Researcher: The target is a DUF6673 domain-containing protein, possibly a single domain of it: MQINGVTLNFSFFDPDFEEGKKAYLKELEEISKLGDTGTEPDAIRQQCDTVKHLFDVTFGEGTGEKVCGTGHDHLLCLEAYEALLNEQIRQCERYRAVKERLGMKGTE

The starting binder is a nanobody: EVQLVESGGGLVQPGRSLTLSCAASGFTIRGWYLGWYRQAPGKQRELVAAILGSSTYYADSVKGRFTISRDNAKNSIYLQMNSLRPEDTALYYCAAMDPYTVQYYWGQGTQVTVSS

In silico complex, binder last:
Amino acid sequence: MQINGVTLNFSFFDPDFEEGKKAYLKELEEISKLGDTGTEPDAIRQQCDTVKHLFDVTFGEGTGEKVCGTGHDHLLCLEAYEALLNEQIRQCERYRAVKERLGMKGTE
Amino acid sequence: EVQLVESGGGLVQPGRSLTLSCAASGFTIRGWYLGWYRQAPGKQRELVAAILGSSTYYADSVKGRFTISRDNAKNSIYLQMNSLRPEDTALYYCAAMDPYTVQYYWGQGTQVTVSS
Repeated sequence: MQINGVTLNFSFFDPDFEEGKKAYLKELEEISKLGDTGTEPDAIRQQCDTVKHLFDVTFGEGTGEKVCGTGHDHLLCLEAYEALLNEQIRQCERYRAVKERLGMKGTE
Repeated sequence: EVQLVESGGGLVQPGRSLTLSCAASGFTIRGWYLGWYRQAPGKQRELVAAILGSSTYYADSVKGRFTISRDNAKNSIYLQMNSLRPEDTALYYCAAMDPYTVQYYWGQGTQVTVSS
């Protein structure tokens, strides 16, 4: 996939992505614990840094800055985060659907 | 043991609303891929809505009318269904997928019937 011209290997069902997937899921769990931190400037900076860290642990150091920029543009960071989560949803549903069509066990 | 139990289905008139609930046990829903699916007689099961973190998905046929949500404290998932139509008549399933094992878990379903 690409986000802001950056090519990312986001392959949820590829064994070669297993370490990236584990880091991604661990960081998503930590993000879920934060709740709604609001929209004050310091909260925006923290939310942006959190999104950049998600990209860094998933795809490698520096990826967050490449995708989100070096600043704290909240719109840019939120759009990048949304794109990543939407891709996970799309891959999960495609995987479930194809397994069901092929009659593979473990879809129930 | 992972279990999902749906409730809130019933018979309603067109244009009315229903809220479906799904109580999860055996796991904490935070961080899991969660969804509502439906299956009408003679049709394939279809994804209606999904939620992962703060991101949501809706099928085109329900967009703007249905809202998926979750309550991590109650370990529950919800589907708010507004402006119901006869074509929304189906057996509605709550589903959860463990993102680490990619194992899907399903509830028994709750029937929603929209009829005059």

Where do they meet?

Modeller: Mostly on the target's helices, along K21 to K33 and Y81 to E100, with loop residues such as F12 and F13 alongside. The nanobody's CDR loops cover a largely hydrophobic patch, while its framework meets the target's charged E93, R96 and E100. Numbering is sequential along each chain and follows no antibody scheme. All structures and binding outcomes here are computer predictions, not measurements.

Researcher: Take Y104F in the binder's CDR3. The tyrosine rests against target R96 and hydrogen-bonds to the backbone of C92. What happens?

Modeller: The change is predicted to strengthen binding, so this design becomes the incumbent, the one on which further changes are made and judged. F104 still lies against R96. The bond to C92 goes, as does one from binder Q103 to the backbone of target E108. Perhaps the hydroxyl's bond does not repay the cost of taking it out of water.

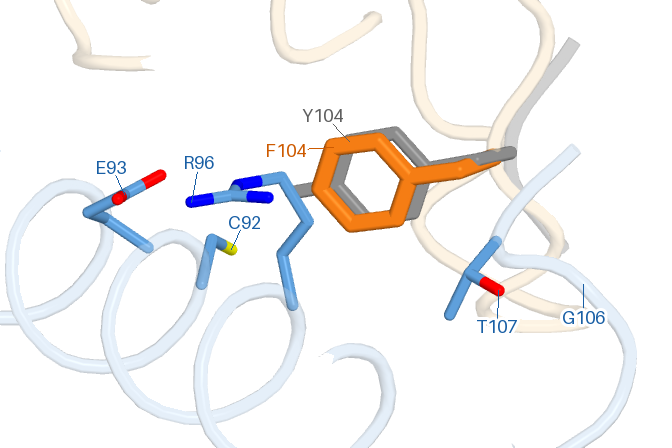
Y104F, with the old side chain in gray, the new one in orange and target residues including C92 and R96 in blue. In every panel, a dashed line is a polar contact in that particular model; the description keeps to bonds found in a majority of the models.

Researcher: Also in CDR3, M97 touches target C92. How does M97L fare?

Modeller: It is predicted to be strongly deleterious. No reliable bound arrangement emerges, so leucine's contacts are unknown. Its branched side chain may fit poorly where slender, flexible methionine can adapt.

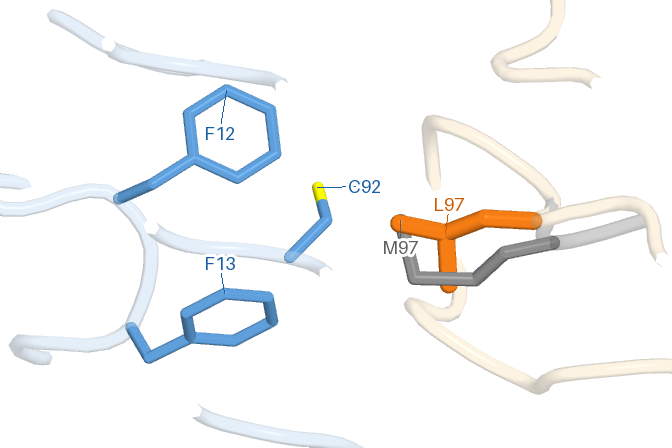
M97L beside target F12, F13 and C92.

Researcher: What about Y100M, replacing the CDR3 tyrosine that leans on target L25?

Modeller: Predicted binding weakens sharply. The binder's placement becomes uncertain, and one possibility is that a flexible chain cannot supply the broad, rigid surface of the ring.

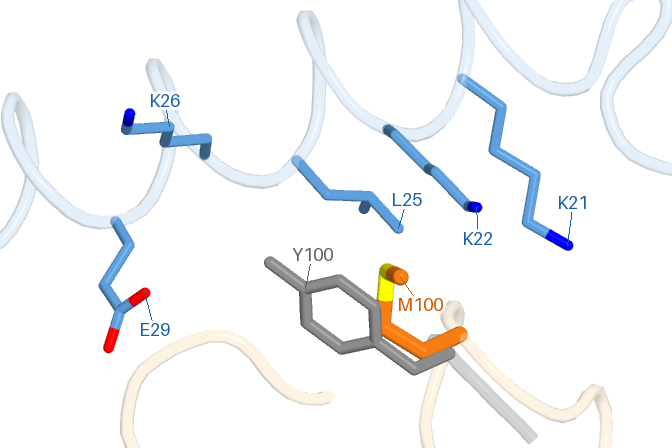
Y100M laid onto the earlier design's pose, near target L25, K26 and E29.

Researcher: In CDR2, L52 sits against target Q88 and I89. What does L52Y do?

Modeller: That change is predicted to be deleterious. There is no dependable model of the complex, but tyrosine may be too bulky for the space beside this helix.

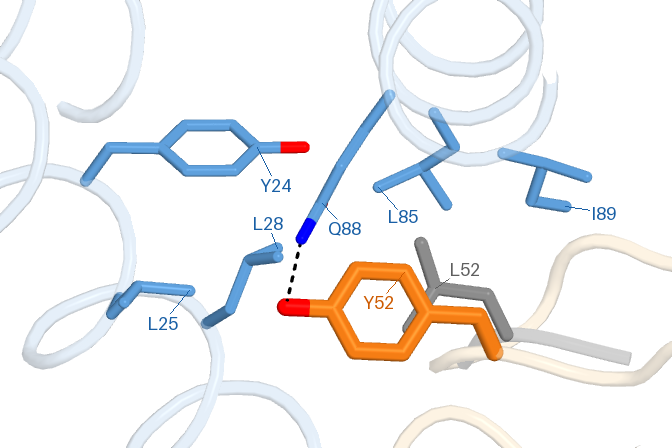
L52Y among target L28, L85, Q88 and I89.

Researcher: Back at binder F104, which contacts target R96, what about F104W?

Modeller: Tryptophan is predicted to weaken binding, and its contacts cannot be assigned with confidence. Aromatic rings often pair well with arginine, so the difficulty may be the size of the double ring.

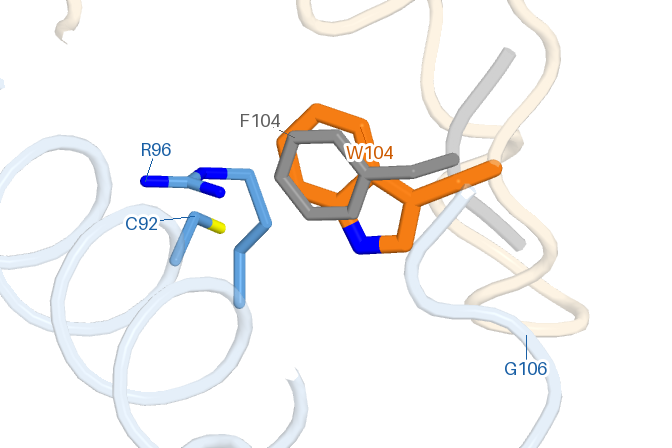
F104W with target C92, R96 and G106.

Researcher: And F104S, replacing that same ring on R96 with a small polar group?

Modeller: This too is predicted to be deleterious, and the incumbent keeps F104. The docking is unsettled, but serine presumably offers too little surface to cover the arginine.

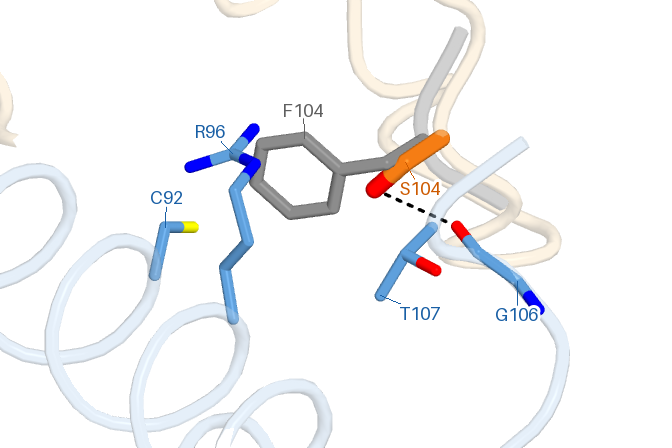
F104S with target C92, R96, G106 and T107.

Researcher: Suppose the binder tyrosine on target L25 becomes leucine, Y100L?

Modeller: A large loss of binding is predicted, with no trustworthy pose to inspect. Hydrophobic character alone seems insufficient at this position.

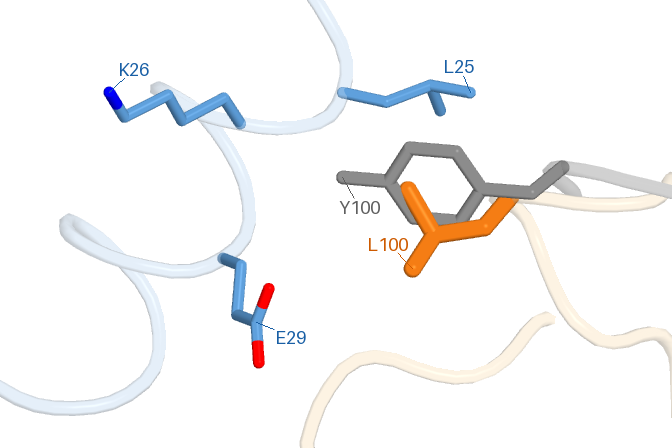
Y100L near target L25, K26 and E29.

Researcher: In the incumbent's CDR1, Y33 contacts target I89 and C92. How does Y33H compare?

Modeller: It is predicted to weaken binding greatly. The new contacts are unresolved, though a smaller, more polar ring would plausibly cover those nonpolar side chains less well.

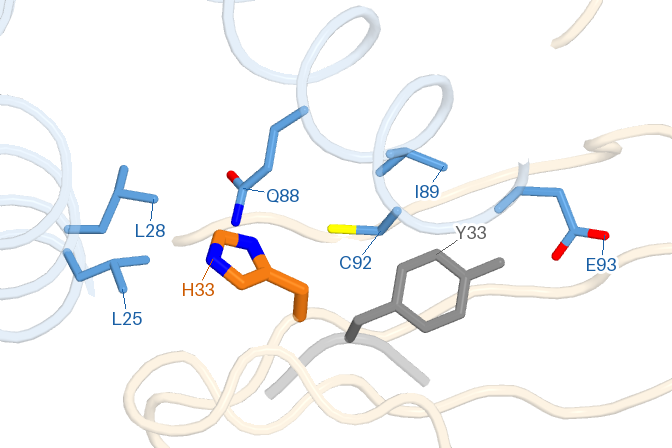
Y33H facing target Q88, I89, C92 and E93.

Researcher: What does Y100I give in place of the tyrosine's contact with target L25?

Modeller: Isoleucine is predicted to be highly deleterious, and the binder cannot be placed reliably. Like methionine and leucine, it lacks both the flat ring and the hydroxyl, so either feature could matter.

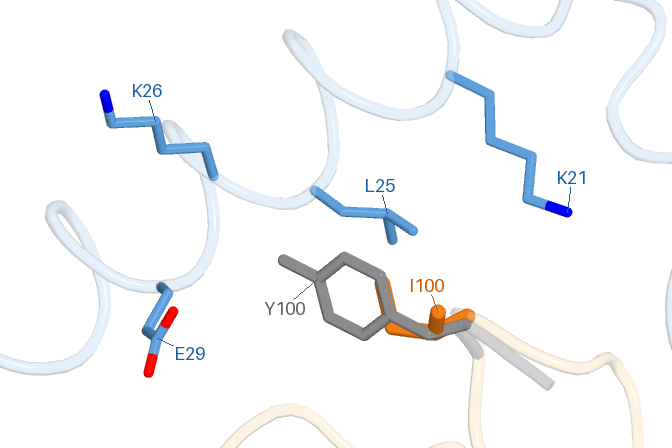
Y100I laid onto the earlier design's pose, beside target K21, L25, K26 and E29.

Researcher: And L52F, at the binder leucine next to target Q88 and I89?

Modeller: Binding is predicted to weaken markedly, so L52 stays. Again the complex is ill defined. Since phenylalanine and tyrosine both lose ground, the ring's bulk or shape is a likelier problem than the hydroxyl.

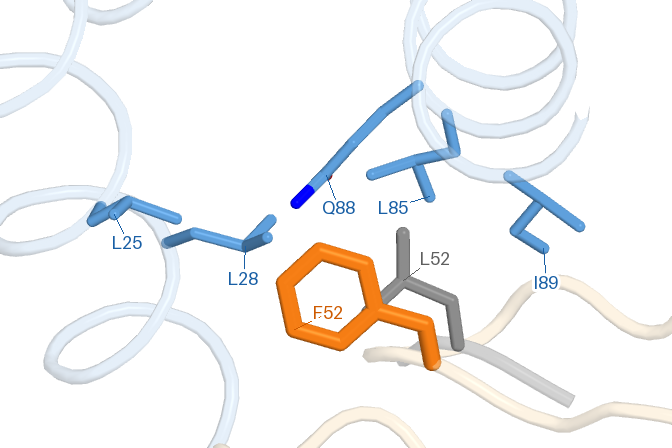
L52F among target L28, L85, Q88 and I89.

Researcher: S55 in CDR2 touches target L85 and hydrogen-bonds to N86. What comes of S55A?

Modeller: It is predicted to be beneficial, making S55A/Y104F the incumbent. Alanine keeps the L85 contact and gives up the hydrogen bond. A methyl group may suit the neighbouring leucine better, and a hydroxyl that bonds equally well to water adds little at an interface.

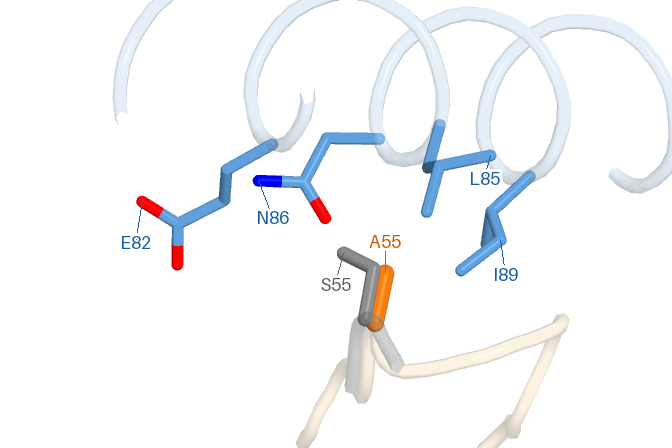
S55A beside target L85, N86 and I89.

Researcher: With A55 present, binder Y100 still meets target L25. What does Y100M do on this background?

Modeller: It is predicted to weaken binding, so tyrosine stays. The loss is smaller than before, and this time methionine is modelled against L25. Simply reaching that leucine apparently does not replace what tyrosine provides.

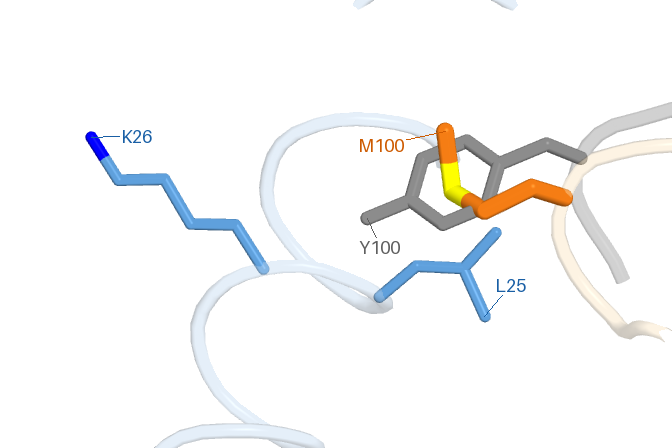
Y100M next to target L25 and K26.

Researcher: G31 in CDR1 has no consistent contact with the target. What about G31L?

Modeller: The change is predicted to strengthen binding greatly and joins the incumbent. Leucine settles against target L28 and E29, probably covering helix surface that glycine leaves bare. Binder R30 also gains a salt bridge to target E29 and a hydrogen bond to S32, and binder R45 gains a salt bridge to target E108, while binder Y57 loses contact with target I89. The benefit may therefore extend beyond the leucine's own packing.

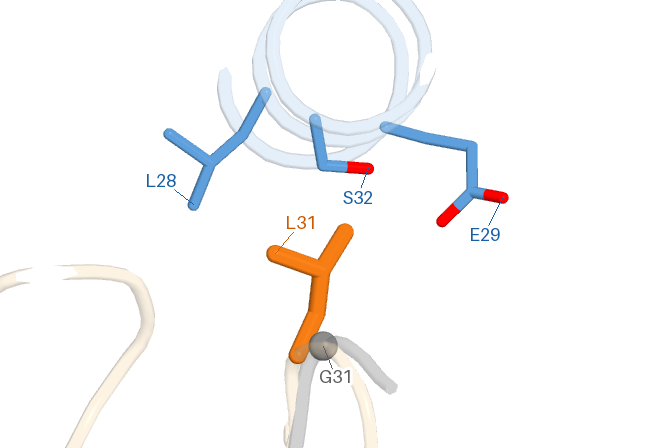
G31L alongside target L28, E29 and S32.

Researcher: S54 in CDR2 only grazes target Y81 and L85. How does S54D turn out?

Modeller: It is predicted to be neutral, and the incumbent retains serine. Aspartate lies against Y81 and hydrogen-bonds to it, but the cost of partly burying a charge may cancel that gain.

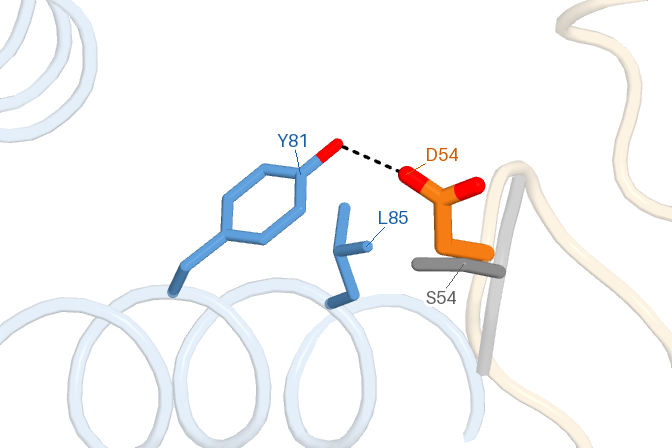
S54D with target Y81 and L85.

Researcher: P99 in CDR3 contacts target F12 and L25. What is the effect of P99I?

Modeller: That design is predicted to bind far more weakly, so proline remains. Isoleucine keeps L25 but loses F12. Proline also restricts the backbone, and may hold the loop in a shape that reaches both.

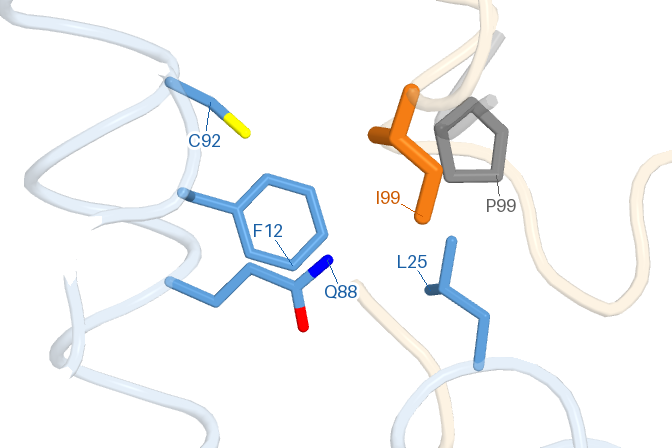
P99I among target F12, L25, Q88 and C92.

Researcher: And G53V, at a CDR2 glycine with no regular partner on the target?

Modeller: Valine is predicted to be beneficial and is carried forward. It reaches target L28, which binder L31 also touches. The hydrogen bond from binder R30 to target S32 and the salt bridge from binder R45 to target E108 disappear, suggesting that the added hydrophobic packing outweighs them.

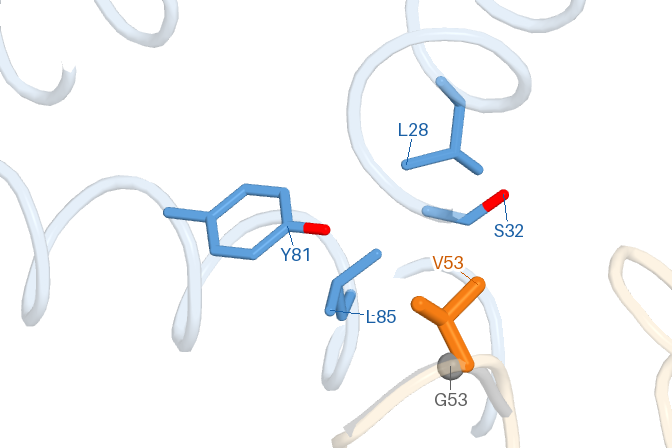
G53V near target L28, S32, Y81 and L85.

Researcher: Which design ranks highest overall?

Modeller: G31L/G53V/S55A/Y104F, which has a confidently modelled interface and is predicted to bind much more strongly than the start. Its sequence is: EVQLVESGGGLVQPGRSLTLSCAASGFTIRLWYLGWYRQAPGKQRELVAAILVSATYYADSVKGRFTISRDNAKNSIYLQMNSLRPEDTALYYCAAMDPYTVQFYWGQGTQVTVSS

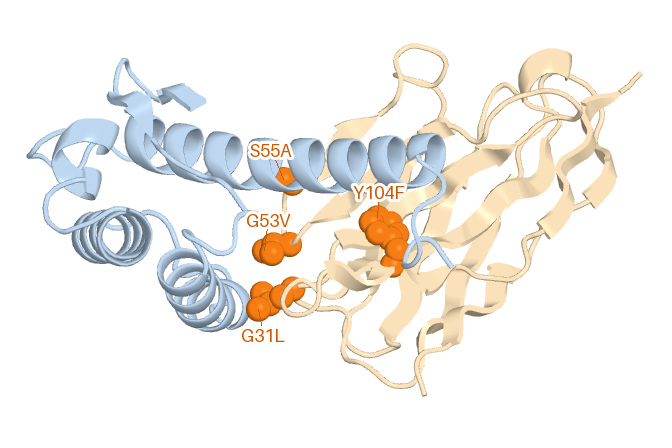
The whole final complex, with the target in pale blue, the binder in pale orange and the G31L/G53V/S55A/Y104F side chains as orange spheres.

Researcher: So what does this target want from a binder?

Modeller: The predictions favor nonpolar side chains of closely matched size on its helices. Binder L31 and V53 cover target L28, A55 meets target L85, and L52 fits against target L85, Q88 and I89. They favor aromatic rings at three binder positions: tyrosine at 33 on target I89 and C92, tyrosine at 100 on target L25, and phenylalanine at 104 on target R96. CDR3 also does best with flexible methionine at 97 and rigid proline at 99, which reach target F13 and F12 respectively.

In the framework, Y37 hydrogen-bonds to target E93 and R96, and R45 pairs with target E100, although no change tests their importance.

The predictions argue against aromatic rings at binder position 52, aliphatic replacements at 100, histidine at 33, leucine at 97, isoleucine at 99, and tryptophan or serine at 104. They also give little reason to pursue hydrogen bonds for their own sake: adding one at 54 is neutral, while the favored residues at 55 and 104 each give one up and keep their packing.